Q: What surface of the target, L-rhamnose mutarotase from Micromonas pusilla, does this minibinder cover?

The target sequence is: MDRVRDARSRPASMVKTYVQTVCLREGTEDEYRAYHADCWPAVVKSLAEVGIRELDIYLTPGAGDALSRLVMVMKTTDAFDPAVDFPRHASSSPVVAEWEARMKAFQTPAPEAKQDAWWSPMEQVFDLSAQLASAGARAGYKVPEG

The starting binder is: QEEVDTSGMSPEEREELAELQRARAESDIRERVLAEFKKKNGGKLTQDLLADFRIVLREQLAELEKQQ

A: It covers two helical stretches and a loop. Target A34, Y35, A37, W40, P94 and V95 offer largely nonpolar surface, among charged D30, E31, R33, D38, E98 and R102. The binder meets them with two helices and their connecting loop. Every structure and binding effect here is computed, not measured.

Q: Call the best design so far the template, with mutations numbered along the binder. Is L20D with L34F an upgrade?

A: No, a large predicted downgrade. In the first helix, L20 rests against target E98, and L34 against target D30, E31 and A34. The variant cannot be placed reliably. Aspartate may repel E98, or phenylalanine may crowd its site.

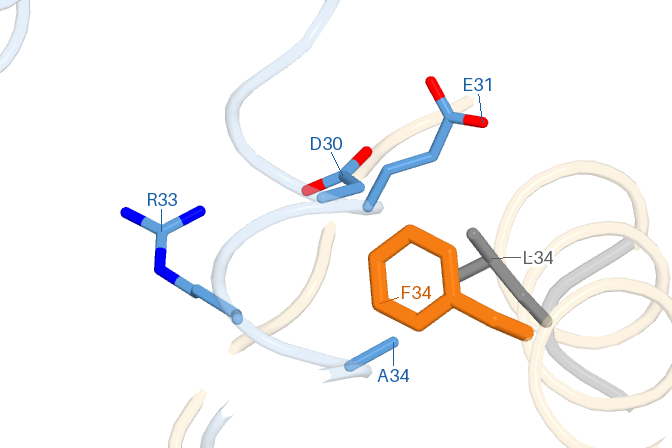
L34F overlaid on the earlier pose near target D30, E31, R33 and A34, with the old side chain gray, the new orange and target residues blue. In every panel, a dashed line is a polar contact in that particular model; some don't hold up in repeat predictions, and the text doesn't count them.

Q: Any binding benefit from E19W with R58K?

A: None; the pair is a major predicted liability. E19 only grazes target V95, while R58, in the second helix, forms a salt bridge with target D38. No dependable complex emerges. Tryptophan's bulk or lysine's shorter reach could be responsible.

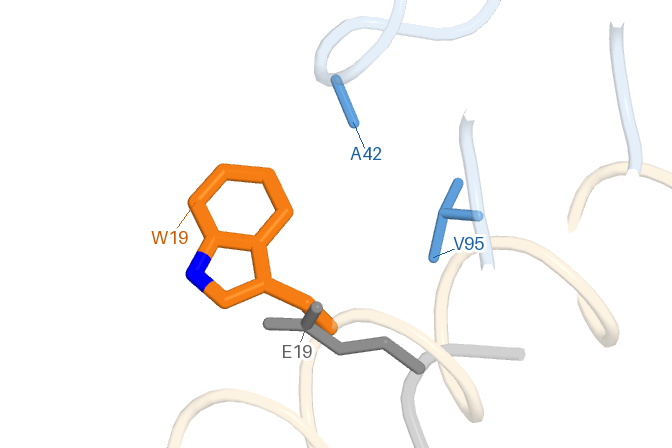
E19W near target A42 and V95.

Q: Could E16P with R24K weaken the interaction?

A: Yes, it likely weakens it greatly. E16 touches target P94 and R24 pairs with target E98, but the variant's position is uncertain. Proline may disrupt the first helix, and lysine keeps arginine's charge without its hydrogen-bonding geometry.

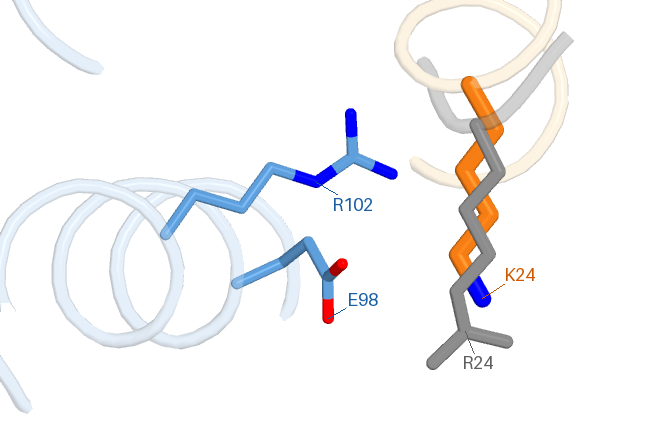
R24K near target E98 and R102.

Q: Would ordering F53N give me a better binder?

A: No, a much worse one is predicted. F53, in the second helix, covers target A34 and A37. Small, polar asparagine presumably cannot shield those methyl groups, and the model finds no convincing fit.

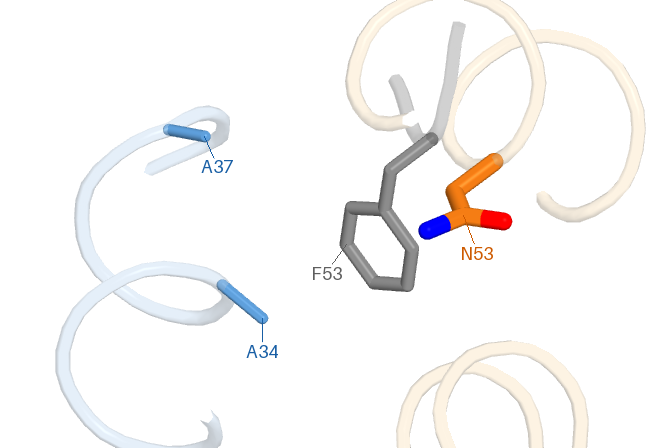
F53N near target A34 and A37.

Q: Is F53E an upgrade?

A: No, a steep predicted downgrade, again without a trustworthy placement. Glutamate would put a charge against target alanines that cannot compensate it. Both substitutions suggest this position needs a hydrophobic side chain.

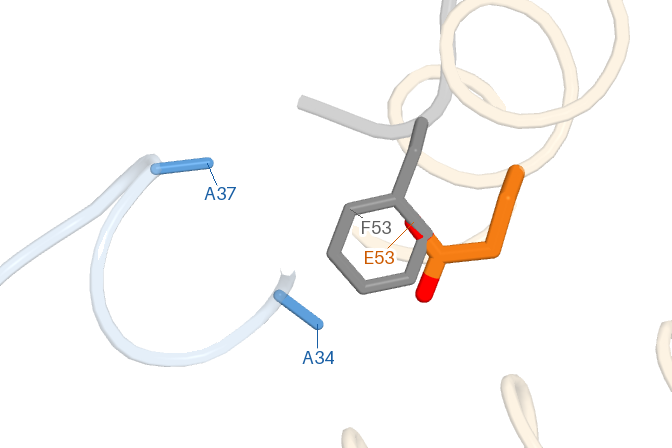
F53E near target A34 and A37.

Q: Any benefit from combining E19D, K38E, L45F and R54E?

A: None; together they are a severe predicted liability. In the template, E19 skims target V95, K38 pairs with target D30, loop residue L45 lies on target D30 and A34, and R54 hydrogen-bonds to target A37's backbone. The variant has no reliable pose. Two charge reversals near an acidic surface are suspect, but no mutation is isolated.

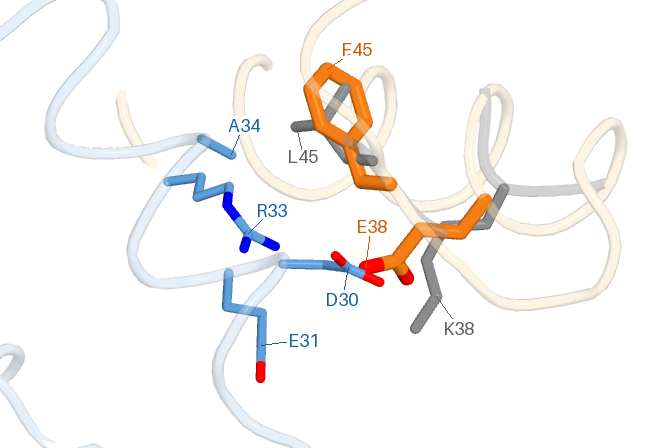
L45F and K38E overlaid on the earlier pose near target D30, E31, R33 and A34.

Q: Could E31M weaken the interaction?

A: Unlikely; it is predicted to strengthen it. Binder E31, in the first helix, hydrogen-bonds to target Y35 but sits close to the target's own E31. Methionine gives up that bond and lies against both residues. Removing the repulsion while adding nonpolar contact probably outweighs the loss. E31M enters the template.

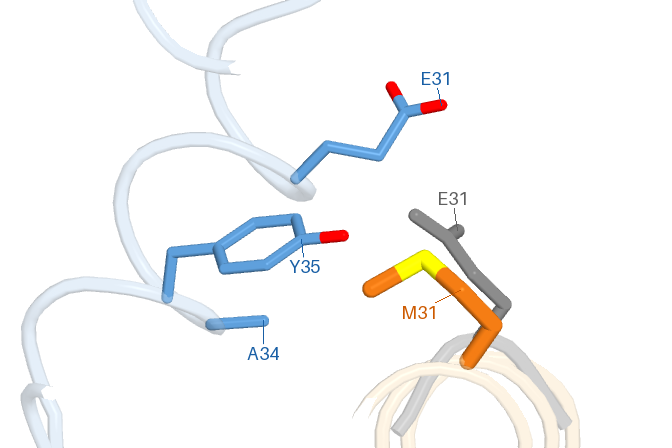
E31M near target E31, A34 and Y35.

Q: Would ordering L45Y give me a better binder?

A: No, a far worse one, by prediction. L45 nestles against target D30, R33 and A34, its backbone hydrogen-bonding to D30 and R33. Tyrosine loses those bonds and the A34 contact, while binder L34 and K38 no longer rest on target D30. The loop seems to sit poorly with this polar-tipped ring.

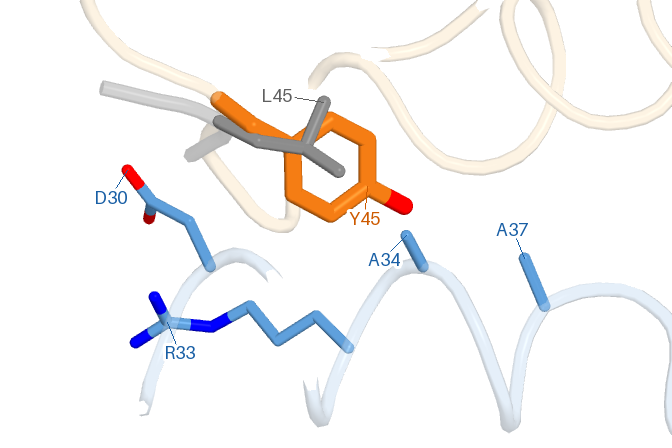
L45Y near target D30, R33, A34 and A37.

Q: Is the combination of E19Y, S27Y, K38H and F53Y an upgrade?

A: No, a large predicted downgrade, with no credible docking. S27 hydrogen-bonds to target Y35 and R102, where tyrosine may be too big. The variant also alters the binder residues facing target V95, D30 and the two alanines, so the cause stays unresolved.

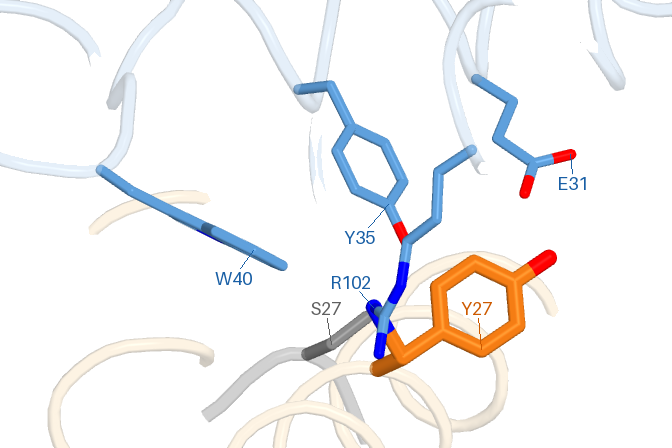
S27Y near target E31, Y35, W40 and R102.

Q: Any benefit from K38Y with L61K?

A: None; it is a serious predicted liability. Tyrosine cannot keep K38's salt bridge to target D30, and L61, which merely brushes target D38, may help hold the binder's helices together. Either change could explain why no settled complex is found.

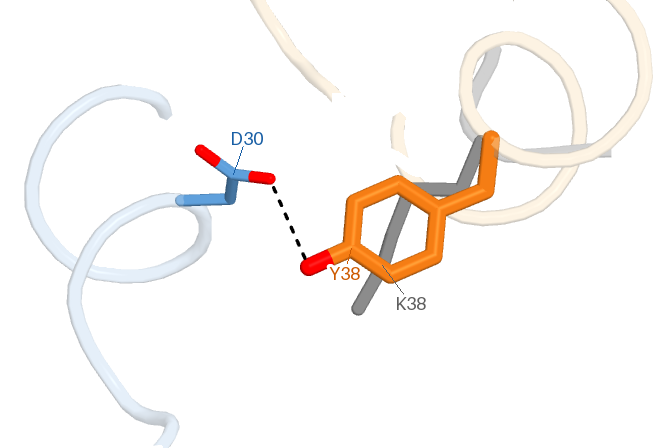
K38Y near target D30.

Q: Could R24D weaken the interaction?

A: Yes, a sharp weakening is expected. R24 lies against target E98 and forms a salt bridge with it, despite target R102 nearby. Aspartate reverses this, pairing with R102 but facing E98's like charge. Although binder E19 gains contact with target V95, the long, positive side chain apparently suits this spot better.

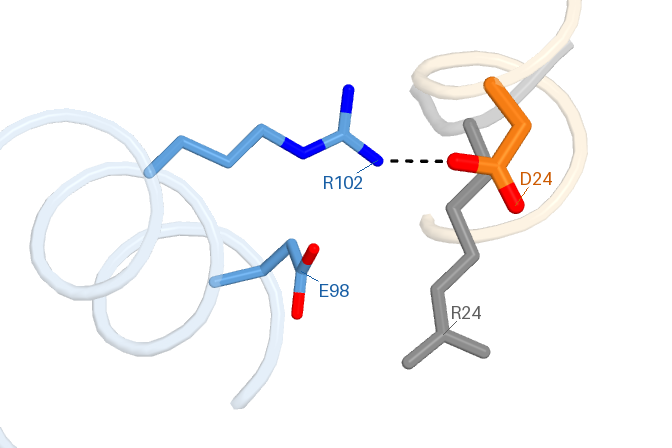
R24D near target E98 and R102.

Q: Would ordering L50Y give me a better binder?

A: No, the prediction is a much worse binder. L50, in the second helix, touches target R33. Tyrosine also reaches target A37, and binder E26 gains a hydrogen bond to target W40. However, L45 loses its contact with target D30 and its backbone bond to R33, and binder R54 shifts from target A37 toward D38. The ring may displace its neighbors.

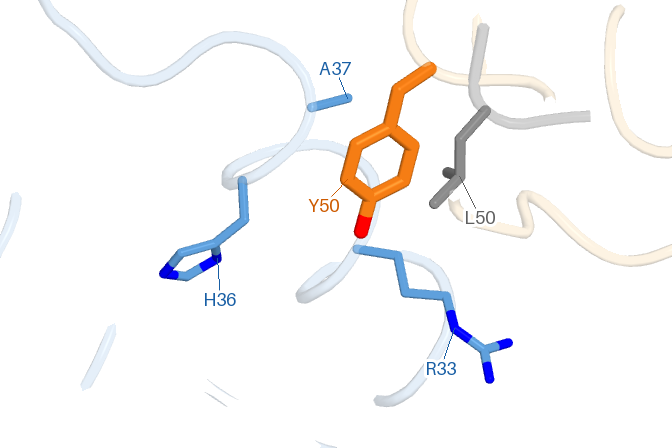
L50Y near target R33, H36 and A37.

Q: Is L45E an upgrade?

A: No, a heavy predicted downgrade that leaves the pose uncertain. Glutamate replaces leucine's nonpolar contact with target D30, R33 and A34 with a negative charge, which D30 probably repels.

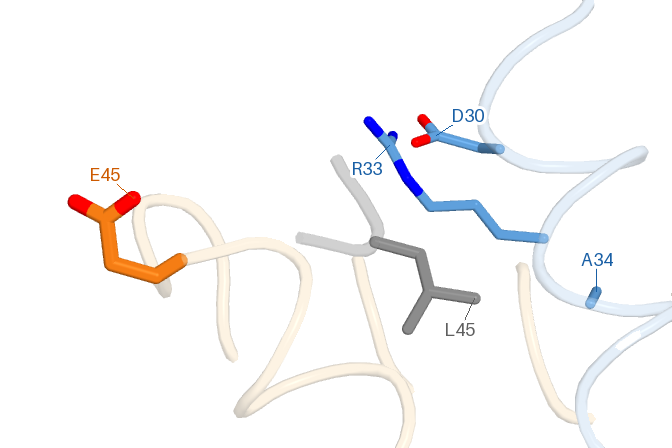
L45E overlaid on the earlier pose near target D30, R33 and A34.

Q: Any benefit from S27N with R30M?

A: Yes, a predicted benefit. In the first helix, asparagine keeps serine's hydrogen bond to target Y35, drops the one to R102, and settles against Y35 and W40. Methionine preserves arginine's contact with target A34 and Y35, without its bonds to the target backbone. Binder R24, M31 and L34 each lose some contact. A better fit around the aromatic rings may compensate, though neither mutation can be credited alone. Both join the template.

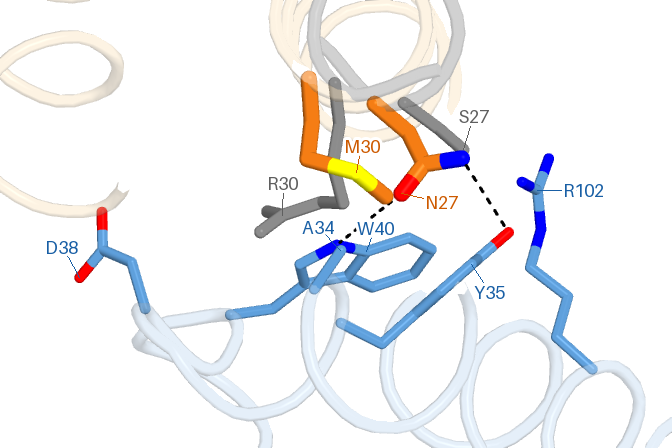
R30M and S27N near target A34, Y35, D38, W40 and R102.

Q: Could M30F with R58Q weaken the interaction?

A: Yes, it likely weakens it. Phenylalanine touches target A34 and Y35 as methionine does, but neutral glutamine loses R58's salt bridge to target D38. Binder L57 now meets D38, while M31 slips off target E31 and F53 off target A37. The missing bridge is a plausible cause, but so is the ring's bulk.

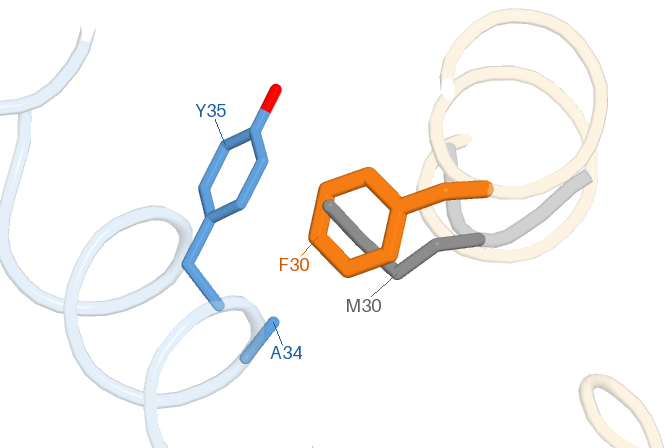
M30F near target A34 and Y35.

Q: Would ordering Q47H give me a better binder?

A: No, an equivalent one is predicted. Both side chains, early in the second helix, make only glancing contact with target R33, which probably explains the indifference. Binder R24 regains close contact with target E98, but the template keeps Q47.

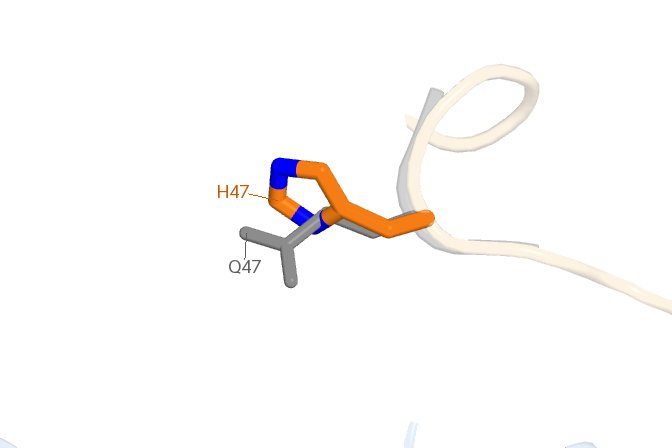
Q47H, with no target residue close enough to draw.

Q: Is A23L an upgrade?

A: No, a large predicted downgrade. A23, in the first helix, sits against target W40. Leucine touches both W40 and V95, while binder E19 gains contact with V95 and K38 re-forms its bridge to target D30. Yet binder N27 loses its close fit against W40. Leucine may wedge the helix away there, though the contacts alone hardly explain so large a drop.

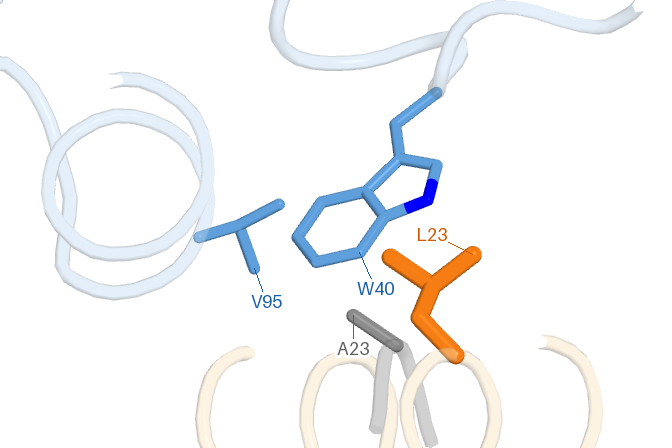
A23L near target W40 and V95.

Q: Any benefit from L45F, Q60R, L64W and E65A together?

A: Yes, a predicted benefit. Phenylalanine keeps leucine's contacts with target D30, R33 and A34, and the loop's backbone now bonds to R33 as well as D30. It may fit where tyrosine does not because it lacks the hydroxyl. The other three positions, late in the second helix, have no lasting target contact before or after, and binder R58 lies less closely against target D38. L45F is the likeliest contributor, but it is not isolated and also appears in an earlier, unfavorable combination. All four enter the template.

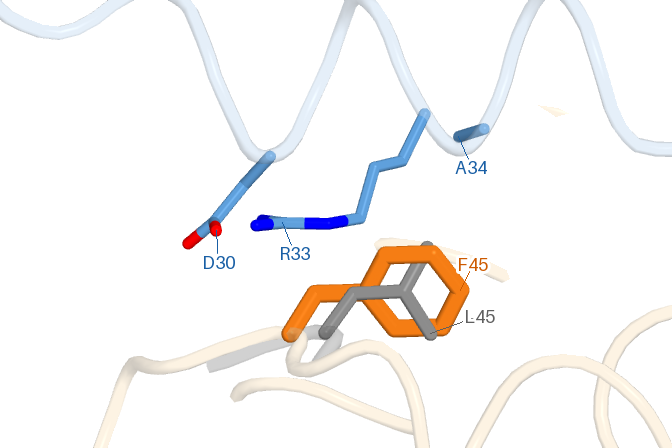
L45F near target D30, R33 and A34.

Q: Which design comes out best overall?

A: That last variant, carrying S27N, R30M, E31M, L45F, Q60R, L64W and E65A. It is predicted to bind far better than the start, with a confidently modelled interface.

Its sequence is: QEEVDTSGMSPEEREELAELQRARAENDIMMRVLAEFKKKNGGKFTQDLLADFRIVLRERLAEWAKQQ

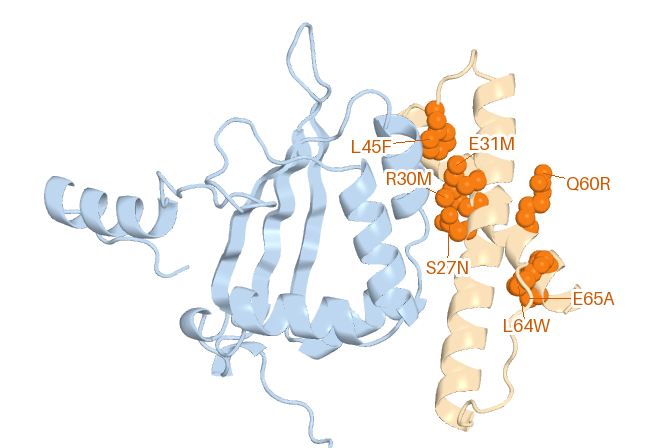
The final complex, with the target pale blue, the binder pale orange and side chains that differ from the start as orange spheres.

Q: What does this target want from a binder?

A: The predictions favor hydrophobic cover over target A34, Y35 and A37, supplied by binder M30, L34 and F53, with uncharged M31 facing target E31. In the loop, they favor phenylalanine or leucine at binder position 45, with backbone bonds to target D30 and R33. Beside target W40, they favor small A23 and the compact, hydrogen-bonding N27, while binder L20 covers target P94, V95 and E98. Binder arginines hold the edges: R24 with target E98, R54 with target A37's backbone, and R58 with target D38.

They disfavor acidic side chains at binder positions 24, 31, 45 and 53, asparagine at 53, tyrosine at 45 or 50, and leucine at 23. Added bulk can gain contacts yet lower predicted binding, apparently by unsettling the neighbors.